# Editing a helical minibinder against a histidine kinase from Ignavibacteria

A long, mostly helical protein surface poses a problem of chemical matching: hydrophobic side chains lie among polar and charged ones, and a binder has to accommodate them all while keeping its own fold. The target here was such a surface on a signal transduction histidine kinase from Ignavibacteria, and the binder was a two-helix miniprotein of 63 residues.

Target sequence, possibly a single domain of the kinase: MQSQNIQDVGVKEMFRESINRIRSMAIIHEYLYRSDNQSEIDLSLYIESLADNLLSVYADTKKELIINYSMDNVFTDFDIAIPVGLIVNEIVTNSIKHGFLERPKGKIDIFLEKNKSKIKLTIRDNGVGIPVNLDVDYSKTLGLQLIKLLVTQLNGEYKIYREDGTTVQIEIPFKELKPD

Starting binder: SRREKLKEAFIKNFEQVLSVDWKELRKKVEELKKKGEGDEEVEKKMDEFEEARKARLEKFLSQ

Backbone model:
């Protein structure tokens, strides 16, 4: 195996991932552009539509991958919906492309919870997981860099667990409007 | 308007994400050059990335 060939494949994958990310942003924009004229976005419907679309576009047809949803209805604006959609894109795409290598079946669970001050998004796969390294904040992967950027933009926090797959949890400040 | 708010929010996030992609791609290209390799296929891939970016940005701006 030539080291140059390995480097070539790695760089080509970086370009492919970046072009696919542009395509995913276009999908997010199209969904939000074509949604009805309501001023607020139902995050649960939006996330479900986005994740189902990602599965349809990127999944290997020879594998049985499913997505299970357990989500509150949470209504937000574009300043939350767009970064959340980009985060969902990164996590779900990574699970589809890398989580189930050499596995015929797999599962992704998406949880969305709301309380009076926070939104909590949890995306869990039962795949092979990311390589063992407990300090994920220092990871060099481009996807993790983007998740950190977007979570920071949302004034949120994230945690990543590697137990029988990968779990990403994101908490975002959420302020309900009060009556006058 | 709702469409103007969507456009503004989207362009902001589009530019932020692609700025990170560009920095990492450029870093890899420079690493290959330091190993004594100017790879025409890598330069072609850089052009493909810029073309895809421009096409999507034009679509956002035309709506």
């Amino acid at each position: 195996m030539q080291s140059q060939n390995i480097q070539d494949v790695g760089v080509k994958e970086m370009f492919r991932e970046s072009i696919n990310r542009i395509r995913s942003m276009a999908i997010i924009h199209e969904y939000l552009y074509r949604s009805d004229n309501q001023s607020e976005i139902d995050l649960s419907l939006y996330i479900e539509s986005l994740a189902d679309n990602l599965l349809s576009v990127y999944a290997d047809t020879k594998k049985e991958l499913i997505i299970n949803y357990s989500m509150d209805n949470v209504f937000t604006d574009f300043d939350i919906a767009i970064p959340v959609g980009l985060i969902v894109n990164e996590i779900v795409t990574n699970s589809i492309k890398h989580g189930f290598l050499e596995r015929p079946k797999g599962k992704i669970d998406i949880f969305l919870e709301k309380n009076k001050s926070k939104i909590k998004l949890t995306i869990r796969d039962n795949g092979v997981g990311i390589p063992v390294n407990l300090d994920v904040d220092y990871s060099k992967t481009l996807g993790l860099q983007l998740i950190k950027l977007l979570v920071t933009q949302l004034n949120g926090e994230y945690k990543i667990y590697r137990e029988d797959g990968t779990t990403v949890q994101i908490e975002i400040p959420f302020k309900e409007l009060k009556p006058d | 308007s709702r469409r103007e708010k969507l456009k503004e929010a989207f362009i902001k996030n589009f530019e932020q994400v692609l700025s990170v992609d560009w920095k990492e791609l450029r870093k890899k290209v420079e690493e290959l050059k330091k190993k004594g390799e100017g790879d025409e296929e890598v330069e072609k891939k850089m052009d493909e990335f810029e073309e895809a970016r421009k096409a999507r940005l034009e679509k956002f701006l035309s709506q």

Nothing was measured: the structures were predicted, and every statement about binding was inferred from them. A script chose the edits, and each design was made from, and compared with, the best binder so far, called the reference. Edited residues always belong to the binder.

## Design 1: Phe10Met, Asn13Ile, Val20Leu

In helix 1 of the starting binder, Phe10 lay against target Met25, Ile28, His29 and Ile82. Asn13 touched target Ile82 and hydrogen-bonded to Gln153, while Val20 met target Leu146.

The design was predicted to bind better and became the reference. Ile13 gave up the hydrogen bond but nestled among target Ile82, Pro83, Leu86 and Leu150. Met10 no longer reached target Ile28, and Leu20 shifted to target Leu149. Isoleucine probably suited its hydrophobic surroundings better than asparagine, though its contribution was not isolated.

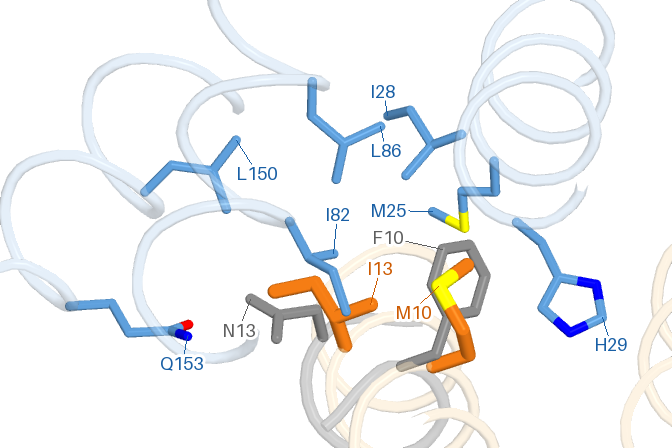
Asn13Ile and Phe10Met near target Met25, His29, Ile82 and Leu86, with old side chains gray, new ones orange and target residues blue. Here and below, any dashes link polar atoms that lie close in one sampled model; the text counts only contacts that most of the models share.

## Design 2: Val17Pro, Asp39Asn

Val17, in the middle of helix 1, touched target Arg21, Met25 and Leu146. Asp39, in the binder's loop, had no consistent partner.

Predicted binding was greatly reduced, and the edits were dropped. The binder could not be placed reliably on the target. Proline lacks a backbone amide hydrogen and probably disrupted the helix.

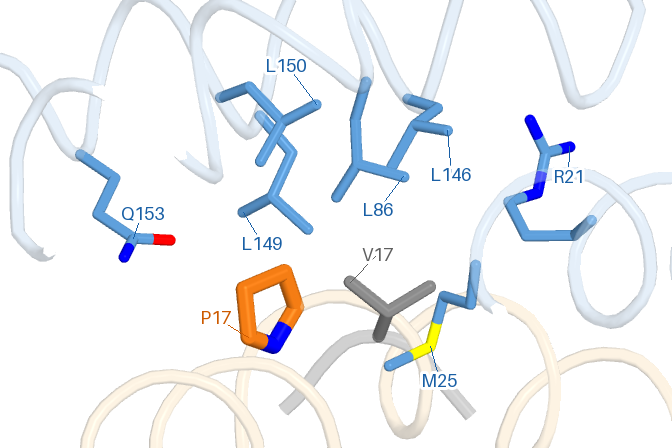
Val17Pro with target Arg21, Met25 and Leu146.

## Design 3: Gln16Leu, Asp21Met, Arg56Gln

In helix 1, Gln16 grazed target Leu149 and Gln153, while Asp21 hydrogen-bonded to target Ser18 and formed a salt bridge with target Arg21. Arg56, in helix 2, rested on target Ile22.

The calculation strongly favored this design, which became the reference. Met21 lay across target Ser18, Arg21 and Leu146, Leu16 settled on target Gln153, and Gln56 met target Ile22 and Ala26. Burying a carboxylate is costly, so nonpolar packing may have outweighed the lost salt bridge, although any of the edits could have contributed.

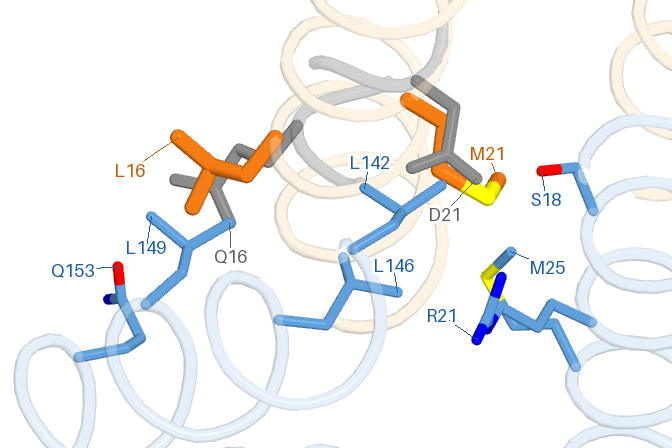
Asp21Met and Gln16Leu with target Ser18, Arg21, Leu146 and Gln153.

## Design 4: Leu25Phe, Gln56Glu

Leu25, in helix 1, sat against target Met14 and Phe15, and Gln56 against target Ile22 and Ala26.

This was expected to be a much weaker binder and was discarded. Phe25 additionally reached target Ser18, but Glu56 lost target Ala26, and binder Phe49 lost target Ile19. The ring may have crowded the interface, or the new charge may have suited its nonpolar surroundings poorly.

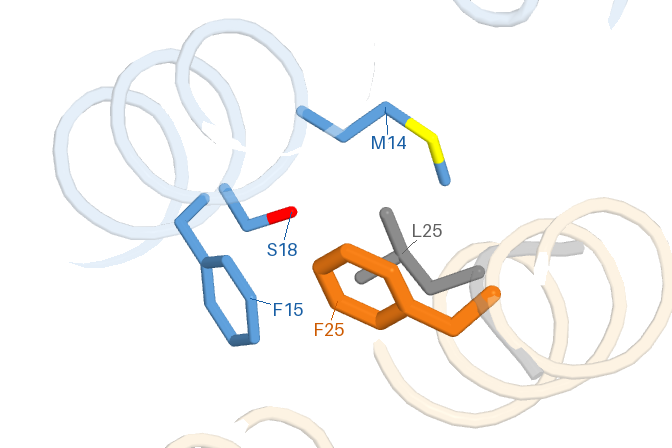
Leu25Phe with target Met14, Phe15 and Ser18.

## Design 5: Arg3Ala, Val17Leu, Glu24Phe

Along helix 1, Arg3 leaned on target Tyr33, Val17 on target Met25 and Leu146, and Glu24 on target Leu142 and Gln145.

The combination was computed to be unfavorable, so the reference stood. Ala3 scarcely reached target Tyr33. Leu17 added target Leu86, Leu149 and Leu150, and Phe24 met target Met14, Thr141 and Leu142. The extra packing may have been too tight, or too little to offset the loss of arginine.

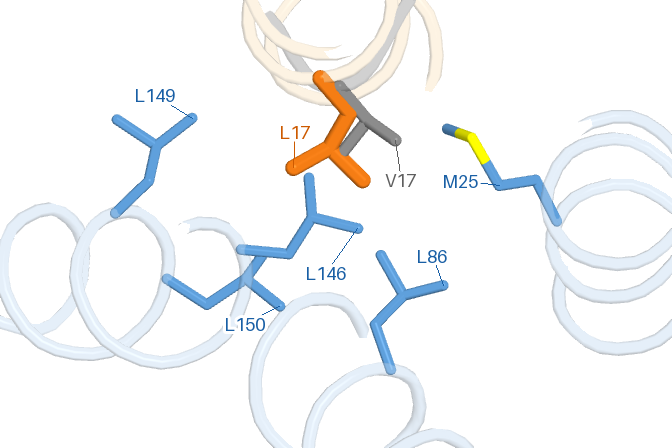
Val17Leu with target Met25, Leu86, Leu146, Leu149 and Leu150.

## Design 6: Lys5Glu, Gln56Lys, Phe60Tyr

Lys5, early in helix 1, touched target Phe78. Late in helix 2, Gln56 covered target Ile22 and Ala26, and Phe60 covered target Met25 and His29.

The design was predicted to bind far worse and was set aside. Glu5 stayed on target Phe78, but Lys56 only brushed target Ile22, and Tyr60 only brushed target His29. Loosened packing at the end of helix 2 was a plausible cause.

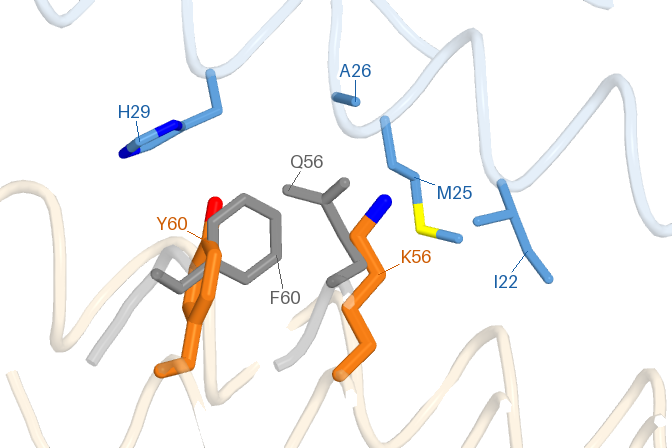
Gln56Lys and Phe60Tyr with target Ile22, Met25, Ala26 and His29.

## Design 7: Leu6Arg, Lys12Arg, Val17Leu

In helix 1, Leu6 was surrounded by target His29, Leu32, Tyr33 and Phe78. Binder Lys12 skimmed target Gln153, and Val17 touched target Met25 and Leu146.

The calculation disfavored the edits, and none was kept. Arg6 nevertheless formed a salt bridge with target Asp36, as Arg12 did with target Asp79, and Leu17 again reached further among the target's leucines. The salt bridges may not have repaid placing a charge in a largely hydrophobic pocket. Leu17, shared with design 5, was also suspect.

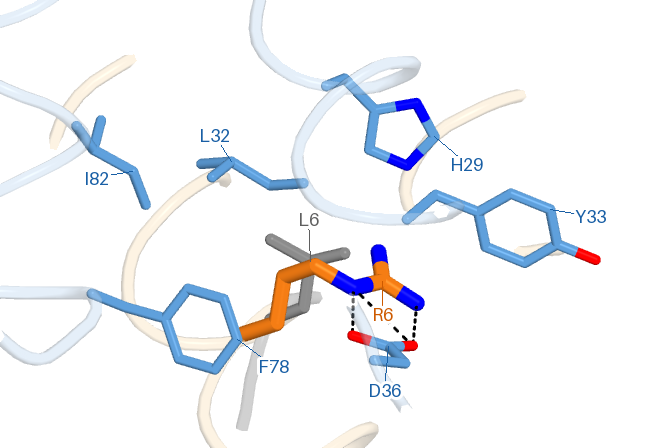
Leu6Arg with target His29, Leu32, Tyr33, Asp36 and Phe78.

## Design 8: Phe49Asn, Ala52Pro, Arg53Leu

In helix 2, Phe49 spanned target Phe15, Ser18, Ile19 and Ile22. Binder Ala52 and Arg53 lay just within reach of target Ile22.

Predicted binding was sharply reduced, and the reference was retained. None of the new residues held a lasting contact with the target. Removing the aromatic anchor and putting proline in the helix were both likely causes.

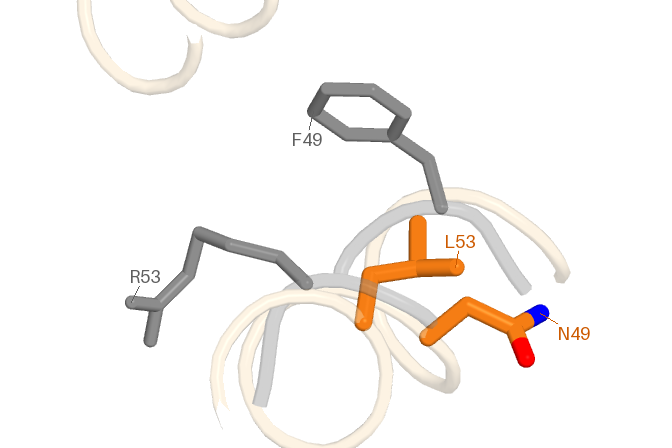
Phe49Asn and Arg53Leu, with the old binder overlaid on the new pose and no target residue near enough to draw.

## Design 9: Glu24Val, Lys45Leu

Glu24, in helix 1, touched target Leu142 and Gln145. Lys45, in helix 2, touched target Phe15.

This was expected to be a stronger binder and became the reference. Val24 kept target Leu142, Leu45 lay against target Lys12, Phe15 and Arg16, and binder Glu41 gained salt bridges to target Lys12 and Arg16. Replacing lysine beside those basic residues may have relieved repulsion while covering their aliphatic stems, though Val24 could share the credit.

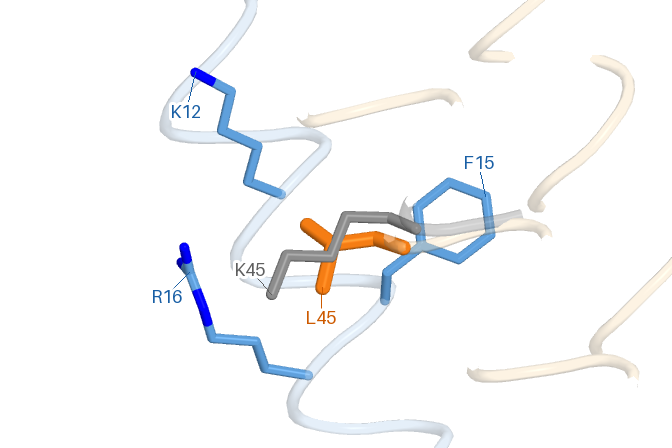
Lys45Leu with target Lys12, Phe15 and Arg16.

## Design 10: Arg3Met, Lys5Ser, Val42Arg

Arg3 hydrogen-bonded to target Tyr33, Lys5 rested on target Phe78, and Val42, early in helix 2, touched target Lys12.

The edits were computed to be strongly unfavorable and were dropped. Met3 and Ser5 kept their aromatic partners, without the hydrogen bond. Arg42 paired with target Asp8, but salt bridges from binder Asp39 to target Lys12 and from binder Glu41 to target Arg16 disappeared. The arginine may have upset that charge network.

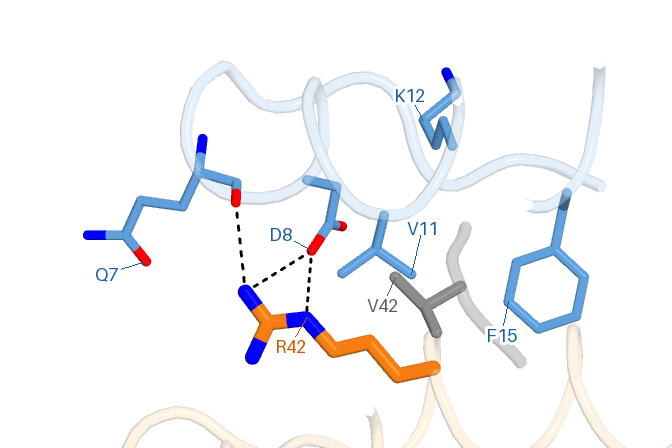
Val42Arg with target Asp8, Val11, Lys12 and Phe15.

## Design 11: Arg2Ile, Met46Glu

Arg2, at the start of helix 1, hydrogen-bonded to the backbone of target Leu32 and Gln38 and touched Phe78. Met46, in helix 2, met target Phe15.

Predicted binding was essentially unchanged, so the reference stayed. Ile2 lay against target Asn37, Gln38, Ser39 and Phe78, and Glu46 still touched target Phe15. Packing may have compensated for the lost hydrogen bonds.

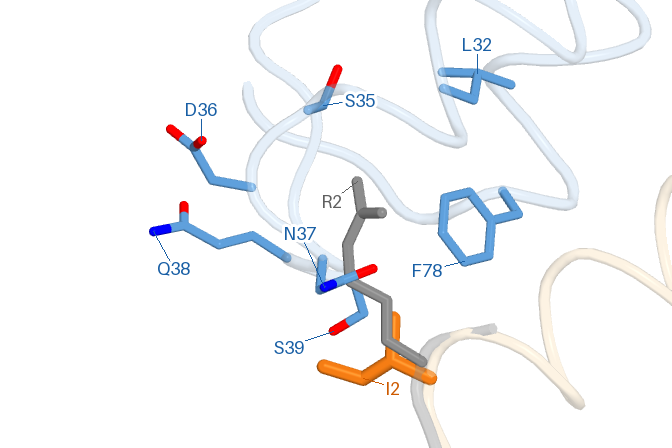
Arg2Ile with target Leu32, Asn37, Gln38, Ser39 and Phe78.

## Design 12: Gly38Tyr, Leu45Pro, Ala52Pro

Gly38, in the loop, had no regular target partner. In helix 2, Leu45 covered target Lys12, Phe15 and Arg16, and Ala52 met target Ile22.

The design was heavily disfavored by the calculation and was discarded. None of the new residues engaged the target consistently. The prolines probably distorted helix 2, besides removing its packing at these positions.

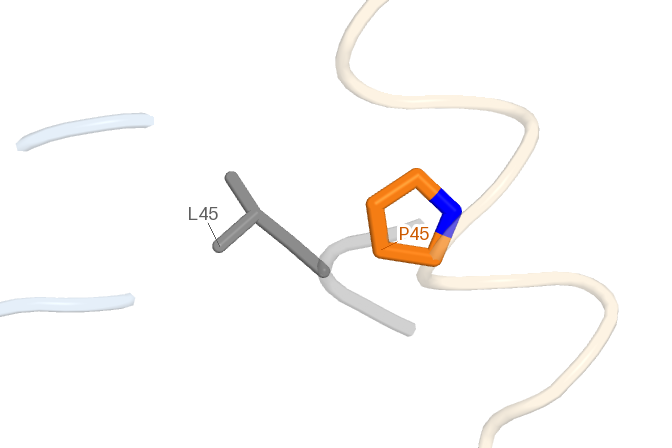
Leu45Pro, with the old binder overlaid on the new pose and no target residue within drawing range.

## Design 13: Leu20Tyr, Leu32Phe

In helix 1, Leu20 touched target Gln145, Leu146 and Leu149, and binder Leu32 touched target Gln7 and Val11.

The design was predicted to bind about equally well and was not adopted. Tyr20 traded target Leu146 for Leu142 and hydrogen-bonded to Gln145, while Phe32 moved to target Asp8. The rings seemed to exchange contacts without a net gain.

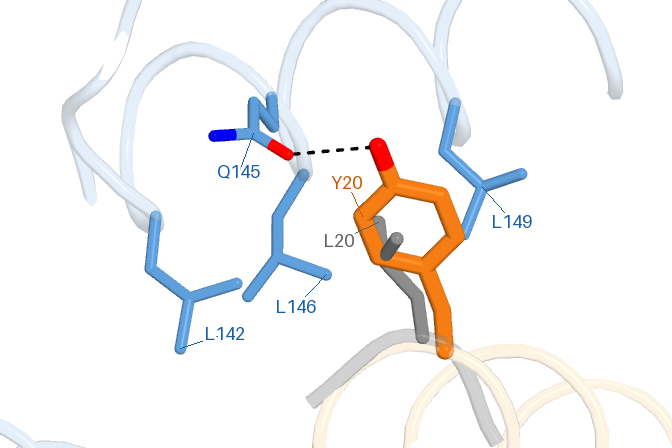
Leu20Tyr with target Leu142, Gln145, Leu146 and Leu149.

## Design 14: Met21Lys, Gly36Tyr

Met21 spanned target Ser18, Arg21, Leu142 and Leu146. Gly36, in the loop, made no persistent contact.

Predicted binding was reduced, and the reference held. Tyr36 found target Asp8 and Val11, but Lys21 kept none of methionine's contacts. Lysine was probably a poor match for both the leucines and the positive charge of target Arg21.

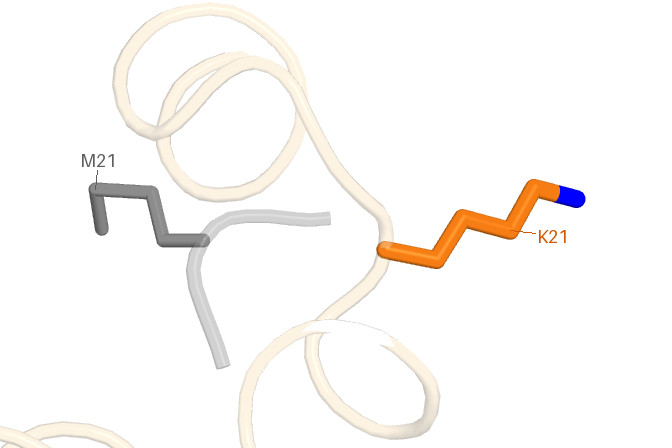
Met21Lys, with the old binder superimposed on the new pose and no target residue close enough to show.

## Design 15: Phe14Lys, Gln56Tyr

Phe14, in helix 1, rested on target Met25, and Gln56 on target Ile22 and Ala26.

A far weaker binder was expected, and neither edit was kept. Lys14 hardly reached target Met25, whereas Tyr56 added it to its contacts. Exchanging a ring for a charge on this hydrophobic patch was a likely cost, although tyrosine's bulk may also have mattered.

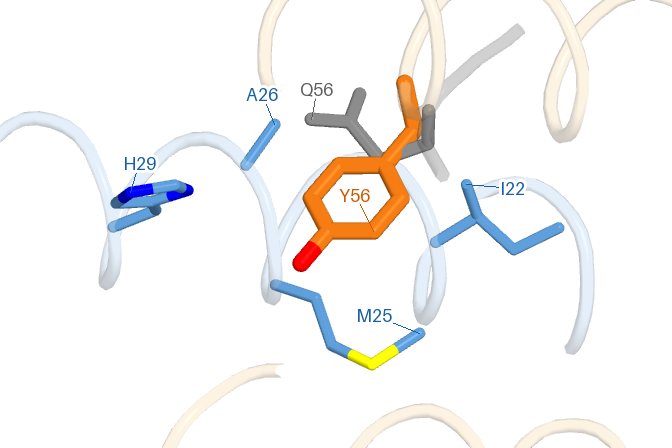
Gln56Tyr with target Ile22, Met25, Ala26 and His29.

## Design 16: Ala9Met, Val29Asn, Lys35Ile

In helix 1, Ala9 touched target Phe78, Val29 touched target Phe15, and Lys35 grazed target Gln7.

The calculation showed no clear preference, leaving the reference in place. Met9 added target Asp79, Asn29 let go of target Phe15, and Ile35 remained peripheral. Small gains and losses may have cancelled.

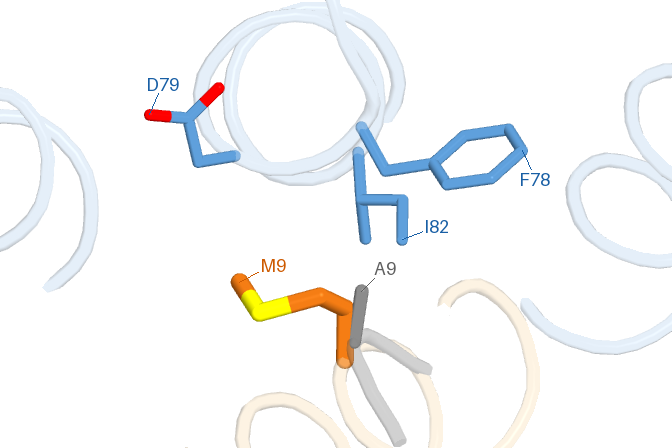
Ala9Met with target Phe78, Asp79 and Ile82.

## Design 17: Met46Arg, Arg53Ala

In helix 2, Met46 lay on target Phe15, while Arg53 made only glancing contact with target Ile22.

Predicted binding was improved, and this design became the reference. Arg46 and Ala53 made much the same contacts as their predecessors, and binder Leu18 lost target Ile22. The contacts did not explain the gain.

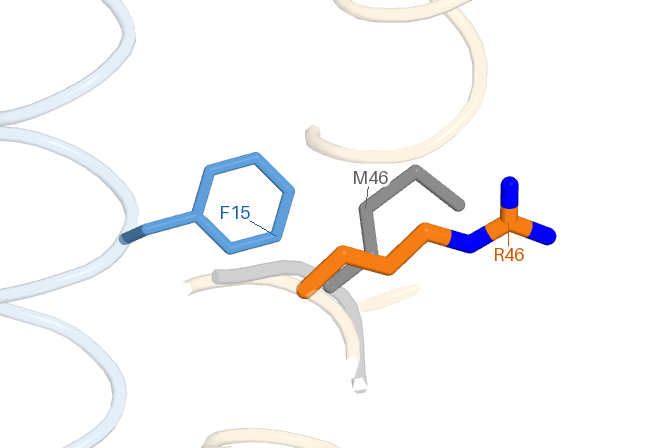
Met46Arg with target Phe15.

## Design 18: Leu25Trp, Lys35Ser, Arg46Trp

Leu25 sat against target Met14 and Phe15, Lys35 skimmed target Gln7, and Arg46 touched target Phe15.

The design was predicted to bind worse and was dropped. Trp25 added target Val11 and a hydrogen bond to Ser18, but Ser35 and Trp46 had no stable partners. Binder Val17, Met21 and Val29 each lost packing, suggesting that the indole at position 25 displaced helix 1.

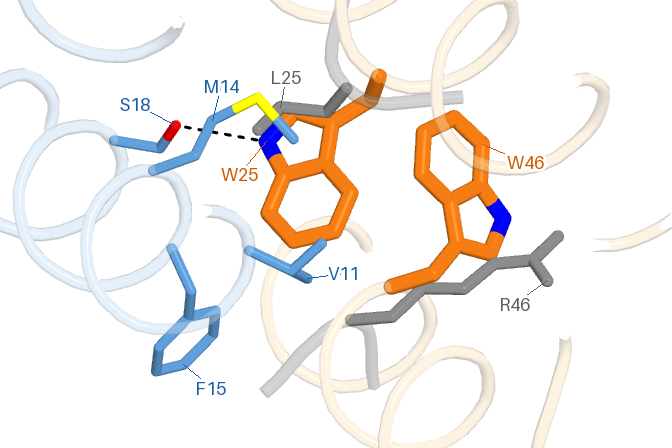
Leu25Trp and Arg46Trp with target Val11, Met14, Phe15 and Ser18.

## The final binder and what the target favored

Design 17 was the best overall and was predicted to bind far better than the start. It carried Phe10Met, Asn13Ile, Gln16Leu, Val20Leu, Asp21Met, Glu24Val, Lys45Leu, Met46Arg, Arg53Ala and Arg56Gln.

Final sequence: SRREKLKEAMIKIFELVLSLMWKVLRKKVEELKKKGEGDEEVEKLRDEFEEAAKAQLEKFLSQ

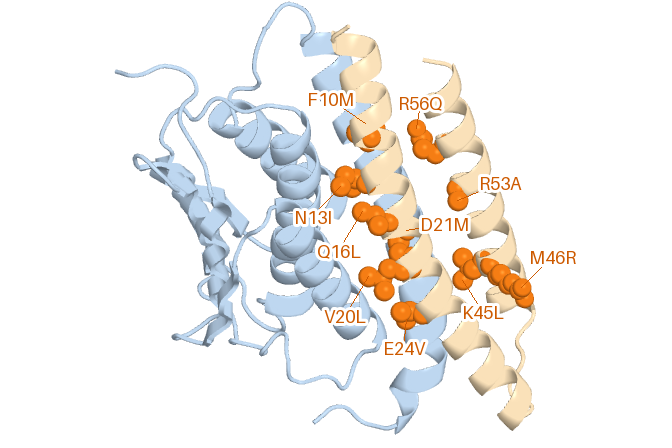
The final complex, with the target pale blue, the binder pale orange and side chains that differ from the start as orange spheres.

Because edits came in groups, preferences at single positions remained inferences. On helix 1, the predictions favored a continuous nonpolar face: Leu6 between target Tyr33 and Phe78, Met10 and Phe14 on target Met25, Ile13 on target Ile82, and Leu20, Met21 and Val24 along target Leu142, Leu146 and Leu149. Moderate size seemed to suit binder Val17 and Leu25, since every design that enlarged either was disfavored despite new contacts.

On helix 2, the predictions favored Leu45 and an aromatic Phe49 around target Phe15, with neutral Gln56 beside target Ile22 and Ala26. They also favored keeping acidic Asp39 and Glu41, in and beside the binder's loop, opposite target Lys12 and Arg16. Binder positions 2, 9, 20 and 32 appeared more tolerant of change.

The predictions argued against proline within either helix, positive charge at binder positions 6, 14, 21 and 42, and charged or bulky replacements for Gln56. New salt bridges alone did not ensure better predicted binding; well-fitting hydrophobic side chains on intact helices were the better guide.